Interviewer: A tryptophan on a strand, next to a helix bearing lysine and arginine, marks this site on a plasmid stabilization system protein from Sphaerospermopsis.

The target reads: MNIAWTPKSLRSFKRLIRKYPNLRPLIEQTLLQLAEDPFYPSLRTHKLKGELANVWSCSIDYNYRILFEFVENTEDQQEAILLLNLGTHDEVY

The starting nanobody reads: EVQLVESGGGLVQAGESLRLSCAASGSSSRMAGYGWYRQPPGKQREGVAAIYSGGITEYAESVKGRFAISKANAKNTVYLQMNSLRPEDTAVYYCKVDAIFSDYWGQGTQVTVSS

Structure prediction before any mutation:
Amino acid sequence: MNIAWTPKSLRSFKRLIRKYPNLRPLIEQTLLQLAEDPFYPSLRTHKLKGELANVWSCSIDYNYRILFEFVENTEDQQEAILLLNLGTHDEVY
Amino acid sequence: EVQLVESGGGLVQAGESLRLSCAASGSSSRMAGYGWYRQPPGKQREGVAAIYSGGITEYAESVKGRFAISKANAKNTVYLQMNSLRPEDTAVYYCKVDAIFSDYWGQGTQVTVSS
């Protein structure tokens, strides 16, 4: 699947890697796994409930999460993963 | 490594339009976002417009409704349509590309708007 960015997710990514440079390779590996198989077991992907319906969460590591949704790319009508936010549980929820 | 080439700048009269282009070459990796920045004479560089791979655009308040950013993914090219130009839009305009692992900047193109 293709990875698509929002302003918020890109700003969060840049903030995290500036503050925590060692987090960059973990985020990169997580994004590659998410693009290949969003339900790969180590991602611990799950759908959020309530007002965040259609929002999914996966793990970068024990502290950090990626929030995303599945979207259809209008150019080729293929499914894509739209990144909504990255950060700790408290930062993204 | 990505190289960026801006074009389309020049001298125009107030109220006229210009279209800037920024062509990316070198790397074929997907870009997270594209941006236009400008540096007015004697001032610091400021953001003008951005487009993200998710399709969302952002604009500085001073250009909203006059400028439009767009991209052609097949050509790795981003455009800035600048309408209703004003003398205060005079600046060197820079393209920036946010590749996930690196940021790249162009050399800049001069836009001069006379009254």
């Amino acid at each position: 699947m293709n990875i698509a960015w929002t302003p918020k997710s890109l700003r969060s990514f840049k903030r995290l890697i500036r503050k925590y440079p060692n987090l960059r390779p973990l985020i990169e590996q997580t994004l590659l796994q998410l693009a290949e198989d969003p339900f790969y077991p180590s991602l611990r992907t799950h759908k959020l409930k309530g007002e965040l319906a259609n929002v999914w969460s996966c793990s970068i590591d024990y502290n950090y999460r990626i929030l995303f949704e599945f979207v259809e790319n209008t150019e080729d009508q293929q499914e894509a993963i739209l990144l909504l936010n990255l950060g700790t549980h408290d930062e993204v929820y | 490594e990505v190289q960026l080439v801006e074009s389309g700048g020049g001298l125009v009269q107030a109220g006229e339009s210009l279209r800037l282009s920024c062509a990316a070459s070198g790397s074929s990796s997907r870009m997270a976002g594209y941006g236009w920045y400008r540096q007015p004479p004697g001032k610091q560089r400021e953001g003008v417009a951005a487009i993200y791979s998710g399709g969302i655009t952002e604009y500085a308040e001073s250009v909203k409704g006059r400028f439009a950013i767009s991209k052609a993914n097949a050509k790795n090219t981003v455009y800035l349509q600048m309408n209703s130009l004003r003398p205060e839009d005079t600046a060197v305009y820079y393209c920036k590309v946010d590749a996930i692992f690196s940021d790249y900047w162009g050399q800049g193109t001069q836009v001069t708007v006379s009254s």

How do they meet?

Designer: Every structure and outcome here is computed, and real binding may differ. Numbering runs sequentially along each chain. The binder's CDR2 lies along the target's Trp5, Thr6 and Pro7, while CDR3 reaches the target's helical Lys14, Arg24 and Glu28.

Interviewer: With Glu58 to Phe and Phe101 to Asp, is the binder a weaker or stronger predicted partner?

Designer: Much weaker, it appears, with no reliable placement. Glu58 forms a salt bridge with the target's Arg11, which Phe cannot. Phe101 rests against the target's Glu28, where Asp might be repelled.

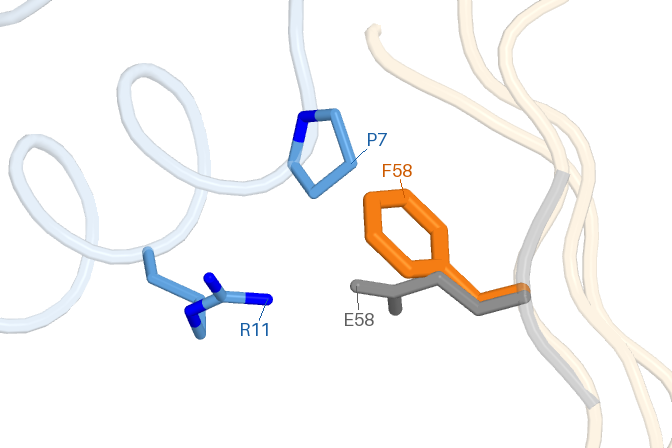
Glu58 to Phe, overlaid on the earlier pose near Pro7 and Arg11, with the old side chain gray, the new orange and target residues blue. Each close-up shows one of several predicted models, with close polar atoms joined by dashes; the text goes by what most predictions agree on, which may be fewer bonds.

Interviewer: In the model, do Gly54 to Asn and Ile56 to Arg tighten or loosen the complex?

Designer: They loosen it greatly, leaving the pose uncertain. Gly54 hydrogen-bonds backbone to backbone with the target's Trp5, and Ile56 covers its Thr6 and Pro7. Larger polar groups may fit poorly there.

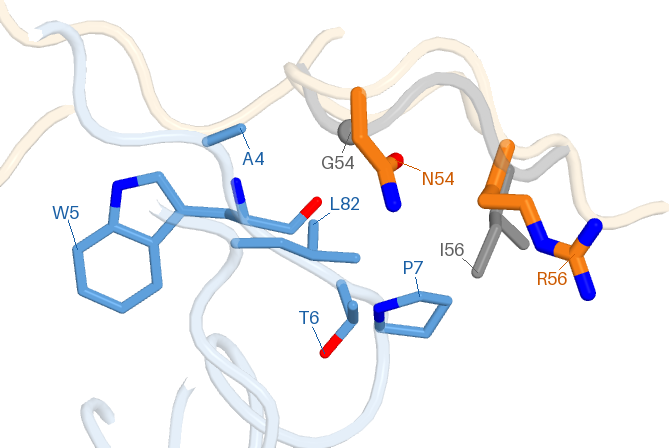
Gly54 to Asn and Ile56 to Arg, overlaid near target Trp5, Thr6 and Pro7.

Interviewer: Do Gly54 to Ser and Ala99 to Ser enhance predicted affinity?

Designer: Yes, and this becomes the current lead. Ser54 keeps the backbone pairing, adds a hydrogen bond to the target's Trp5 backbone and touches its Thr6, though framework Asn73 loses a hydrogen bond to the target's Glu75. Position 99 makes no lasting contact either way, so a small hydroxyl at 54 is the likelier, unproven, explanation.

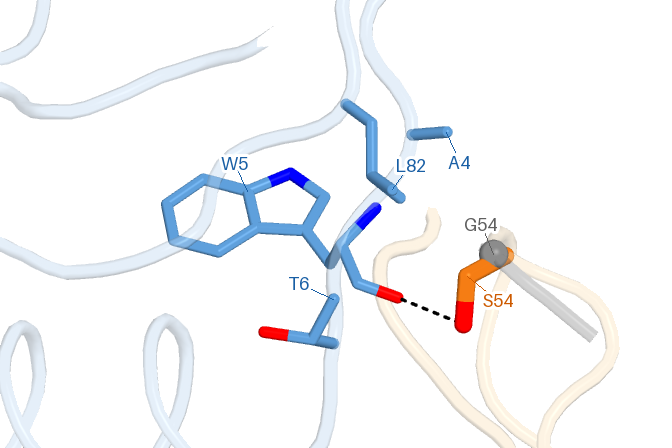
Gly54 to Ser beside target Trp5 and Thr6.

Interviewer: Were the current lead to carry Tyr52 to Ser and Phe101 to Glu, how would it fare?

Designer: Likely far worse, and the model cannot place it convincingly. Tyr52 spans the target's Thr6, Pro7 and Leu10, too much surface for serine. Position 101 also trades its ring for an acid.

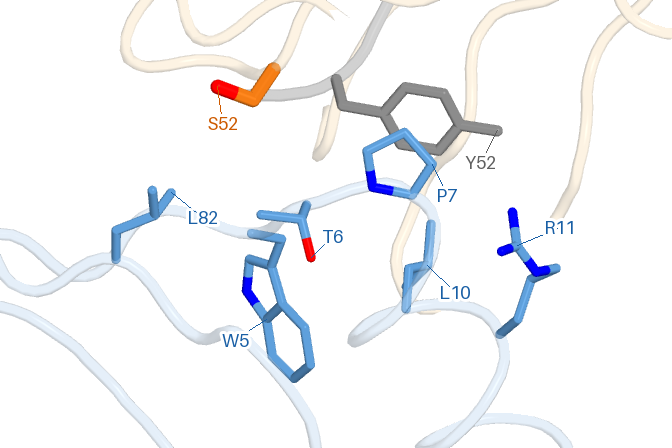
Tyr52 to Ser near target Thr6, Pro7 and Leu10.

Interviewer: With Ala32 to Phe and Ser102 to Glu, can it out-bind the current lead?

Designer: No, it is predicted to fall far short, without a settled pose. Ala32 in CDR1 nestles against the target's Trp5 and Leu10, perhaps leaving no room for a ring. Ser102 only grazes the target's Arg24.

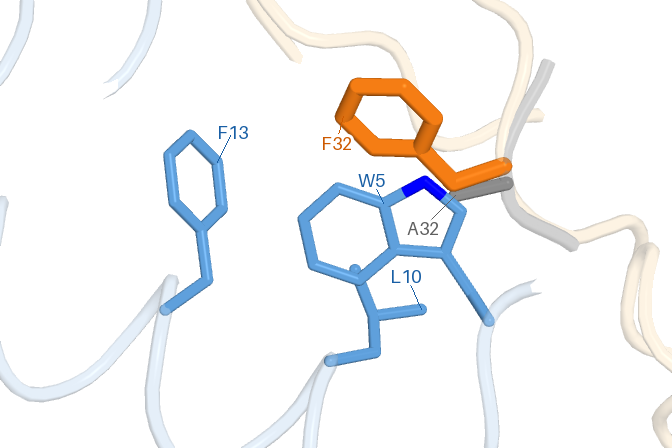
Ala32 to Phe near target Trp5, Leu10 and Phe13.

Interviewer: Do Ala32 to Tyr and Asp103 to Tyr make a weaker or stronger partner?

Designer: Much weaker in the prediction, and the docking is unresolved. Another ring enters alanine's space, while CDR3 gives up the acid that pairs with the target's Lys14. Either could be responsible.

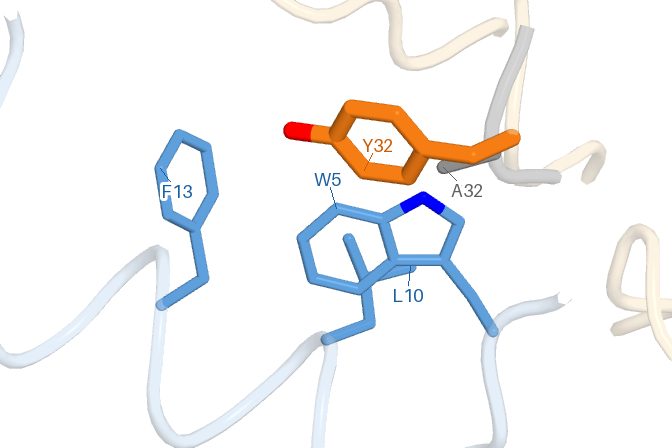
Ala32 to Tyr near target Trp5, Leu10 and Phe13.

Interviewer: Do Glu58 to Phe and Phe101 to Val tighten or loosen the modelled complex?

Designer: They loosen it sharply, and no dependable pose emerges. Valine is neutral, so repulsion from the target's Glu28 cannot explain this step. Losing the ring at 101, or the bridge to the target's Arg11, could.

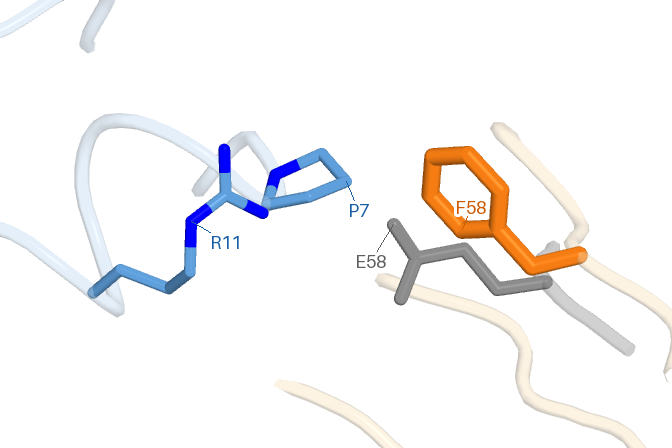
Glu58 to Phe near target Pro7 and Arg11.

Interviewer: Is expected affinity enhanced by Ala32 to Phe and Lys96 to Glu?

Designer: No, greatly diminished, with the binder's position in doubt. Lys96 in CDR3 sits near the target's like-charged Lys14, so reversing it sounds attractive. Any benefit may be hidden by crowding at 32.

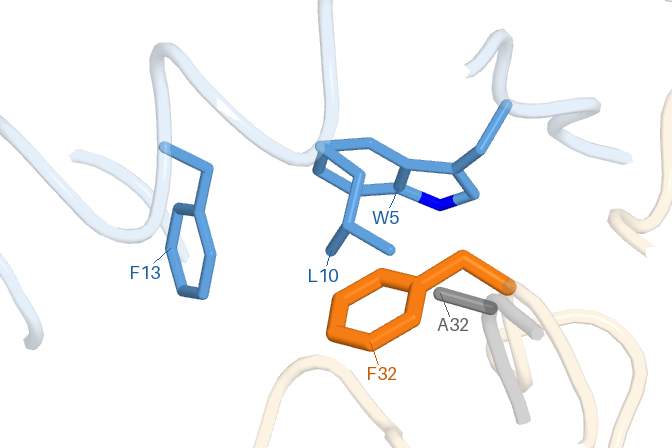
Ala32 to Phe beside target Trp5 and Leu10.

Interviewer: How would the binder fare with Ser54 to Asp and Ile56 to Val?

Designer: Likely far worse, as no trustworthy complex is predicted. Aspartate puts a charge where serine bonds to the target's Trp5 backbone, and valine offers less surface to its Thr6 and Pro7.

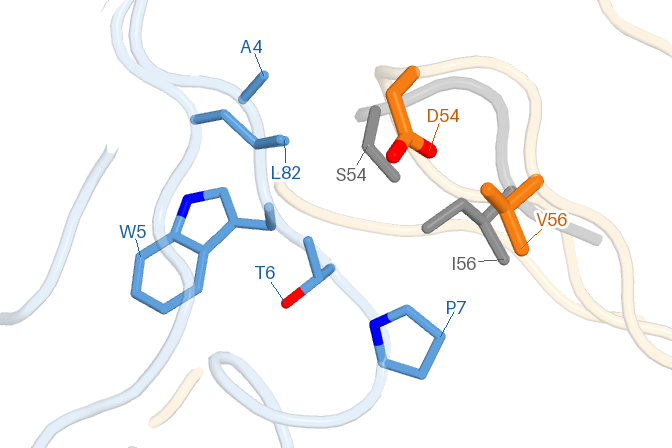
Ser54 to Asp and Ile56 to Val, overlaid near target Trp5, Thr6 and Pro7.

Interviewer: Can a variant with Ser54 to Asn and Asp103 to Asn out-bind the current lead?

Designer: No, the model puts it far behind and cannot fix its orientation. Asparagine may be too bulky against the target's Trp5 and Thr6. At 103 it keeps aspartate's shape but lacks the charge that attracts the target's Lys14.

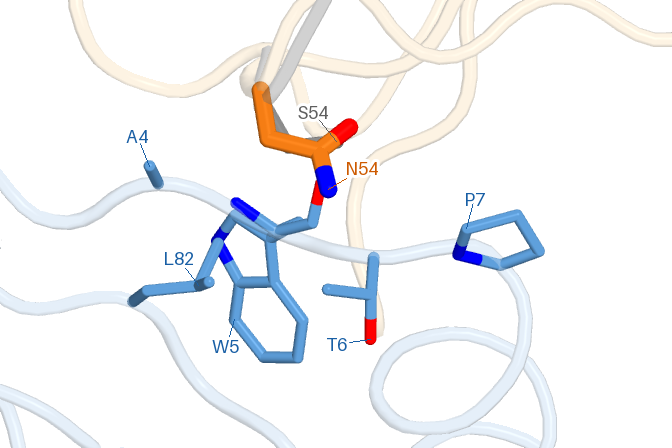
Ser54 to Asn, overlaid near target Trp5 and Thr6.

Interviewer: Do Ser102 to Pro and Asp103 to Thr give a weaker or stronger predicted partner?

Designer: Much weaker, it appears, with no clear binding mode. Ser102 hardly meets the target, but proline could distort CDR3, and threonine cannot replace the salt bridge to the target's Lys14.

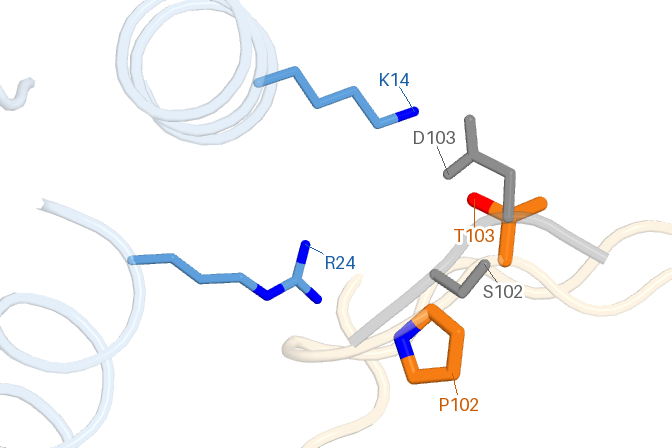
Ser102 to Pro and Asp103 to Thr near target Lys14 and Arg24.

Interviewer: Do Tyr52 to Trp and Phe101 to Glu tighten or loosen the computed complex?

Designer: They loosen it considerably. Trp52 still covers the target's Thr6, Pro7 and Leu10. Glu101, however, loses both the contact with the target's Glu28 and the backbone hydrogen bond to its Arg24, which it now just brushes. That points toward 101, without clearing the tryptophan.

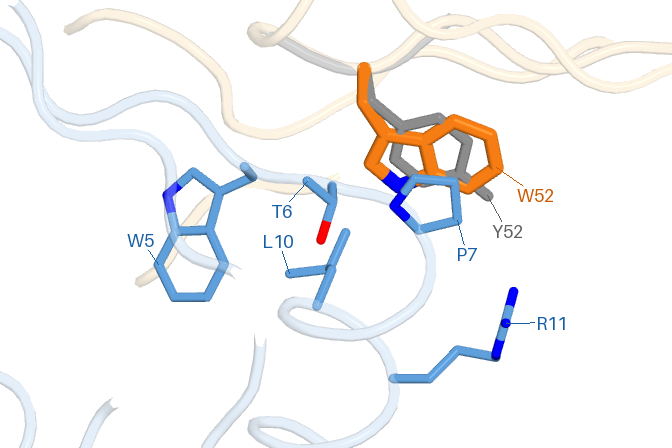
Tyr52 to Trp beside target Thr6, Pro7 and Leu10.

Interviewer: Do Ser53 to Met and Asp103 to Trp enhance predicted affinity?

Designer: No, it drops steeply, and the placement becomes unreliable. Ser53 hydrogen-bonds to the target's Trp5 backbone, and Asp103 pairs with its Lys14. Both polar partners give way to large hydrophobic groups.

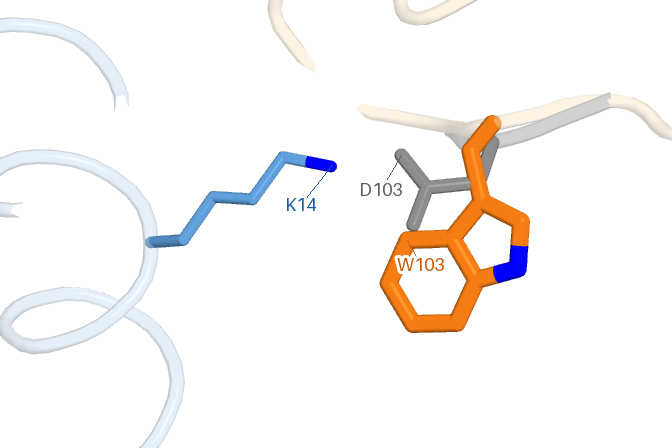
Asp103 to Trp, overlaid near target Lys14.

Interviewer: Were it to carry Ser53 to Arg and Asp103 to Leu, how would it compare?

Designer: Likely far worse, with the model unsure where it sits. Arginine can donate hydrogen bonds but is probably too long for serine's place by the target's strand. Leucine offers the target's Lys14 no charge.

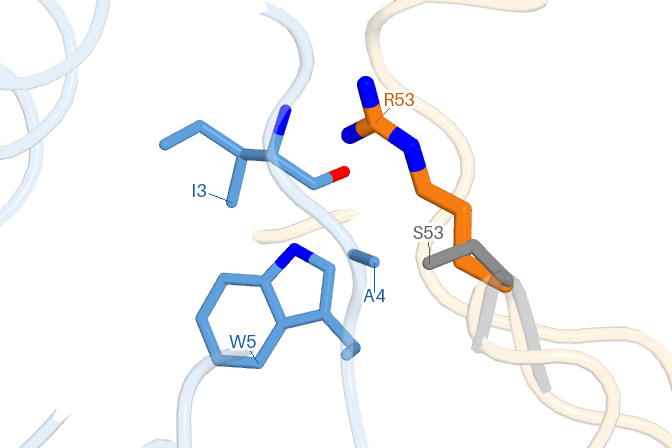
Ser53 to Arg, overlaid near target Ile3, Ala4 and Trp5.

Interviewer: With Lys96 to Asp and Ile100 to Tyr, can it out-bind the current lead?

Designer: No, it falls far short in the prediction. Tyr100 retains the target's Trp5 and the backbone bond to its Arg24, but exchanges contact with its Phe13 for Ile3. Asp96 removes the like-charge pairing yet finds no stable partner, and Asp103 loses its bridge to the target's Lys14. The added acid may disturb that arrangement.

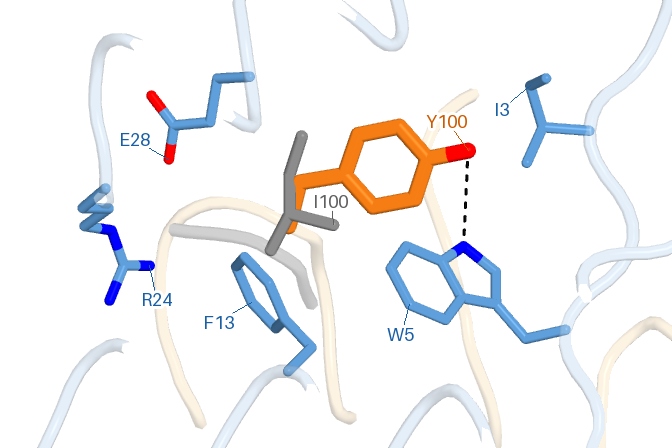
Ile100 to Tyr among target Ile3, Trp5, Phe13 and Arg24.

Interviewer: Do Ile56 to Arg and Ser102 to Asn make a weaker or stronger partner?

Designer: Much weaker, the model suggests. Arg56 still touches the target's Pro7 but loses Thr6, while Asn102, like serine, only skims its Arg24. Isoleucine's compact shape may suit this surface better, though that small contact change hardly explains so large a drop.

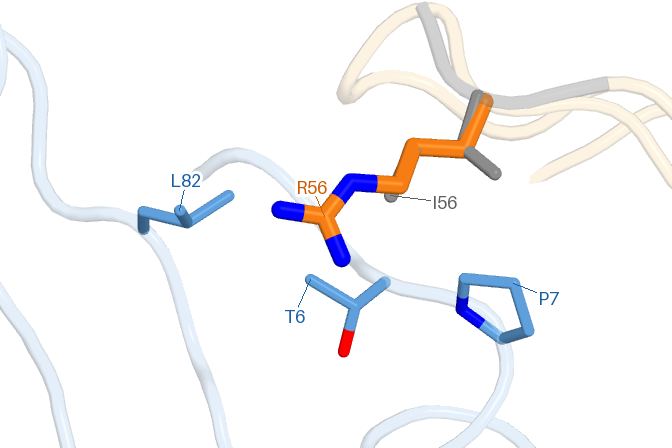
Ile56 to Arg near target Thr6 and Pro7.

Interviewer: Do Ser54 to Asn and Ile100 to Leu tighten or loosen the modelled complex?

Designer: They loosen it severely, leaving no credible pose. Leucine stays hydrophobic but branches differently against the target's Trp5 and Phe13. Asn54 has accompanied other large losses, so leucine may not be the cause.

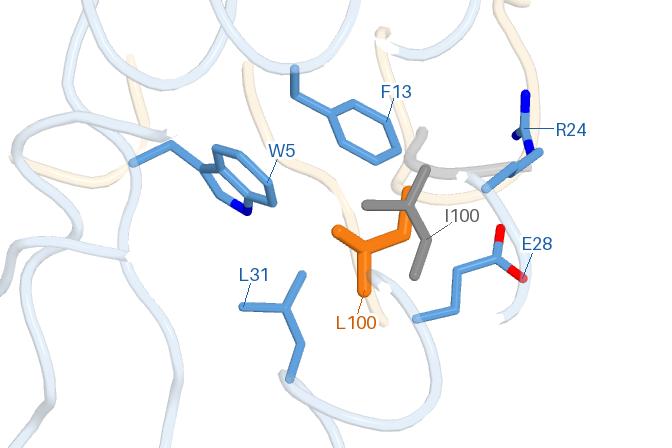
Ile100 to Leu near target Trp5, Phe13 and Arg24.

Interviewer: Do Ser53 to Thr and Phe101 to Tyr enhance predicted affinity?

Designer: Yes, and both mutations are kept. Thr53 preserves the hydrogen bond to the target's Trp5 backbone. Tyr101 still lies against the target's Glu28 and bonds through its backbone to Arg24. Each conserves the original chemistry, but these unchanged contacts don't explain the gain or show which mutation supplies it.

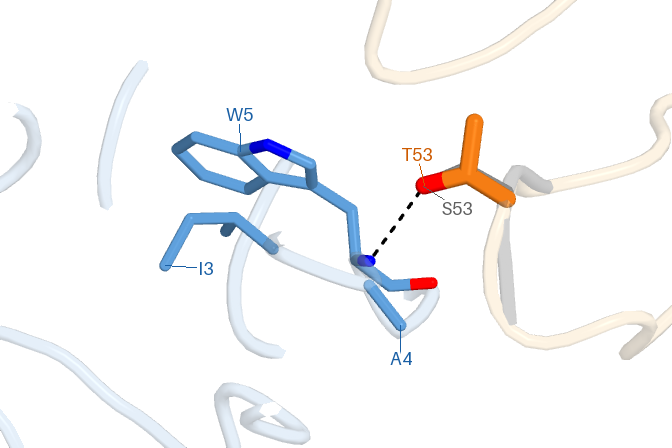
Ser53 to Thr beside target Ile3, Ala4 and Trp5.

Interviewer: Which design is best overall?

Designer: That one, carrying Ser53 to Thr, Gly54 to Ser, Ala99 to Ser and Phe101 to Tyr. It is predicted to bind far better than the start, with a confidently modelled interface.

Its sequence is: EVQLVESGGGLVQAGESLRLSCAASGSSSRMAGYGWYRQPPGKQREGVAAIYTSGITEYAESVKGRFAISKANAKNTVYLQMNSLRPEDTAVYYCKVDSIYSDYWGQGTQVTVSS

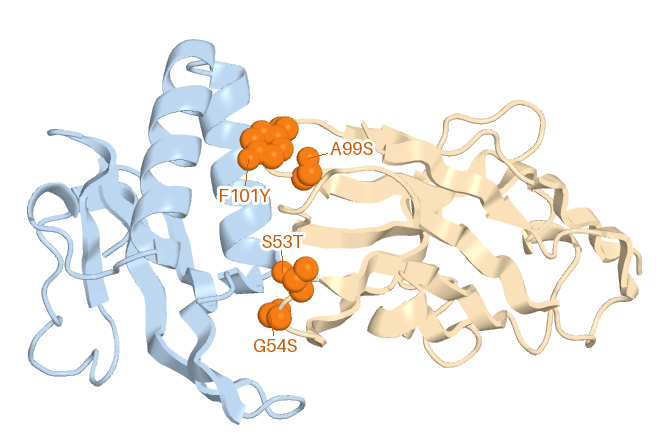
The final complex, with the target pale blue, the binder pale orange and side chains that differ from the start as orange spheres.

Interviewer: What does this target want from a binder?

Designer: The predictions favor small hydroxyl side chains at binder positions 53 and 54, bonding to the target's Trp5 backbone. Around them, they favor a small Ala32 against the target's Trp5 and Leu10, with aromatic Tyr52 and branched Ile56 over its Thr6 and Pro7. In CDR3, they favor Ile100 against the target's Trp5 and an aromatic ring at 101 beside its Glu28, both with backbone bonds to its Arg24. Acids complete the interface: Glu58 for the target's Arg11, and Asp98 and Asp103 for its Lys14.

Mutations always came in pairs, so individual blame is uncertain. Still, the predictions argue against rings at 32, long side chains at 53, Asn or Asp at 54, Arg at 56, acids at 96, losing the ring at 101, and removing the charge at 58 or 103.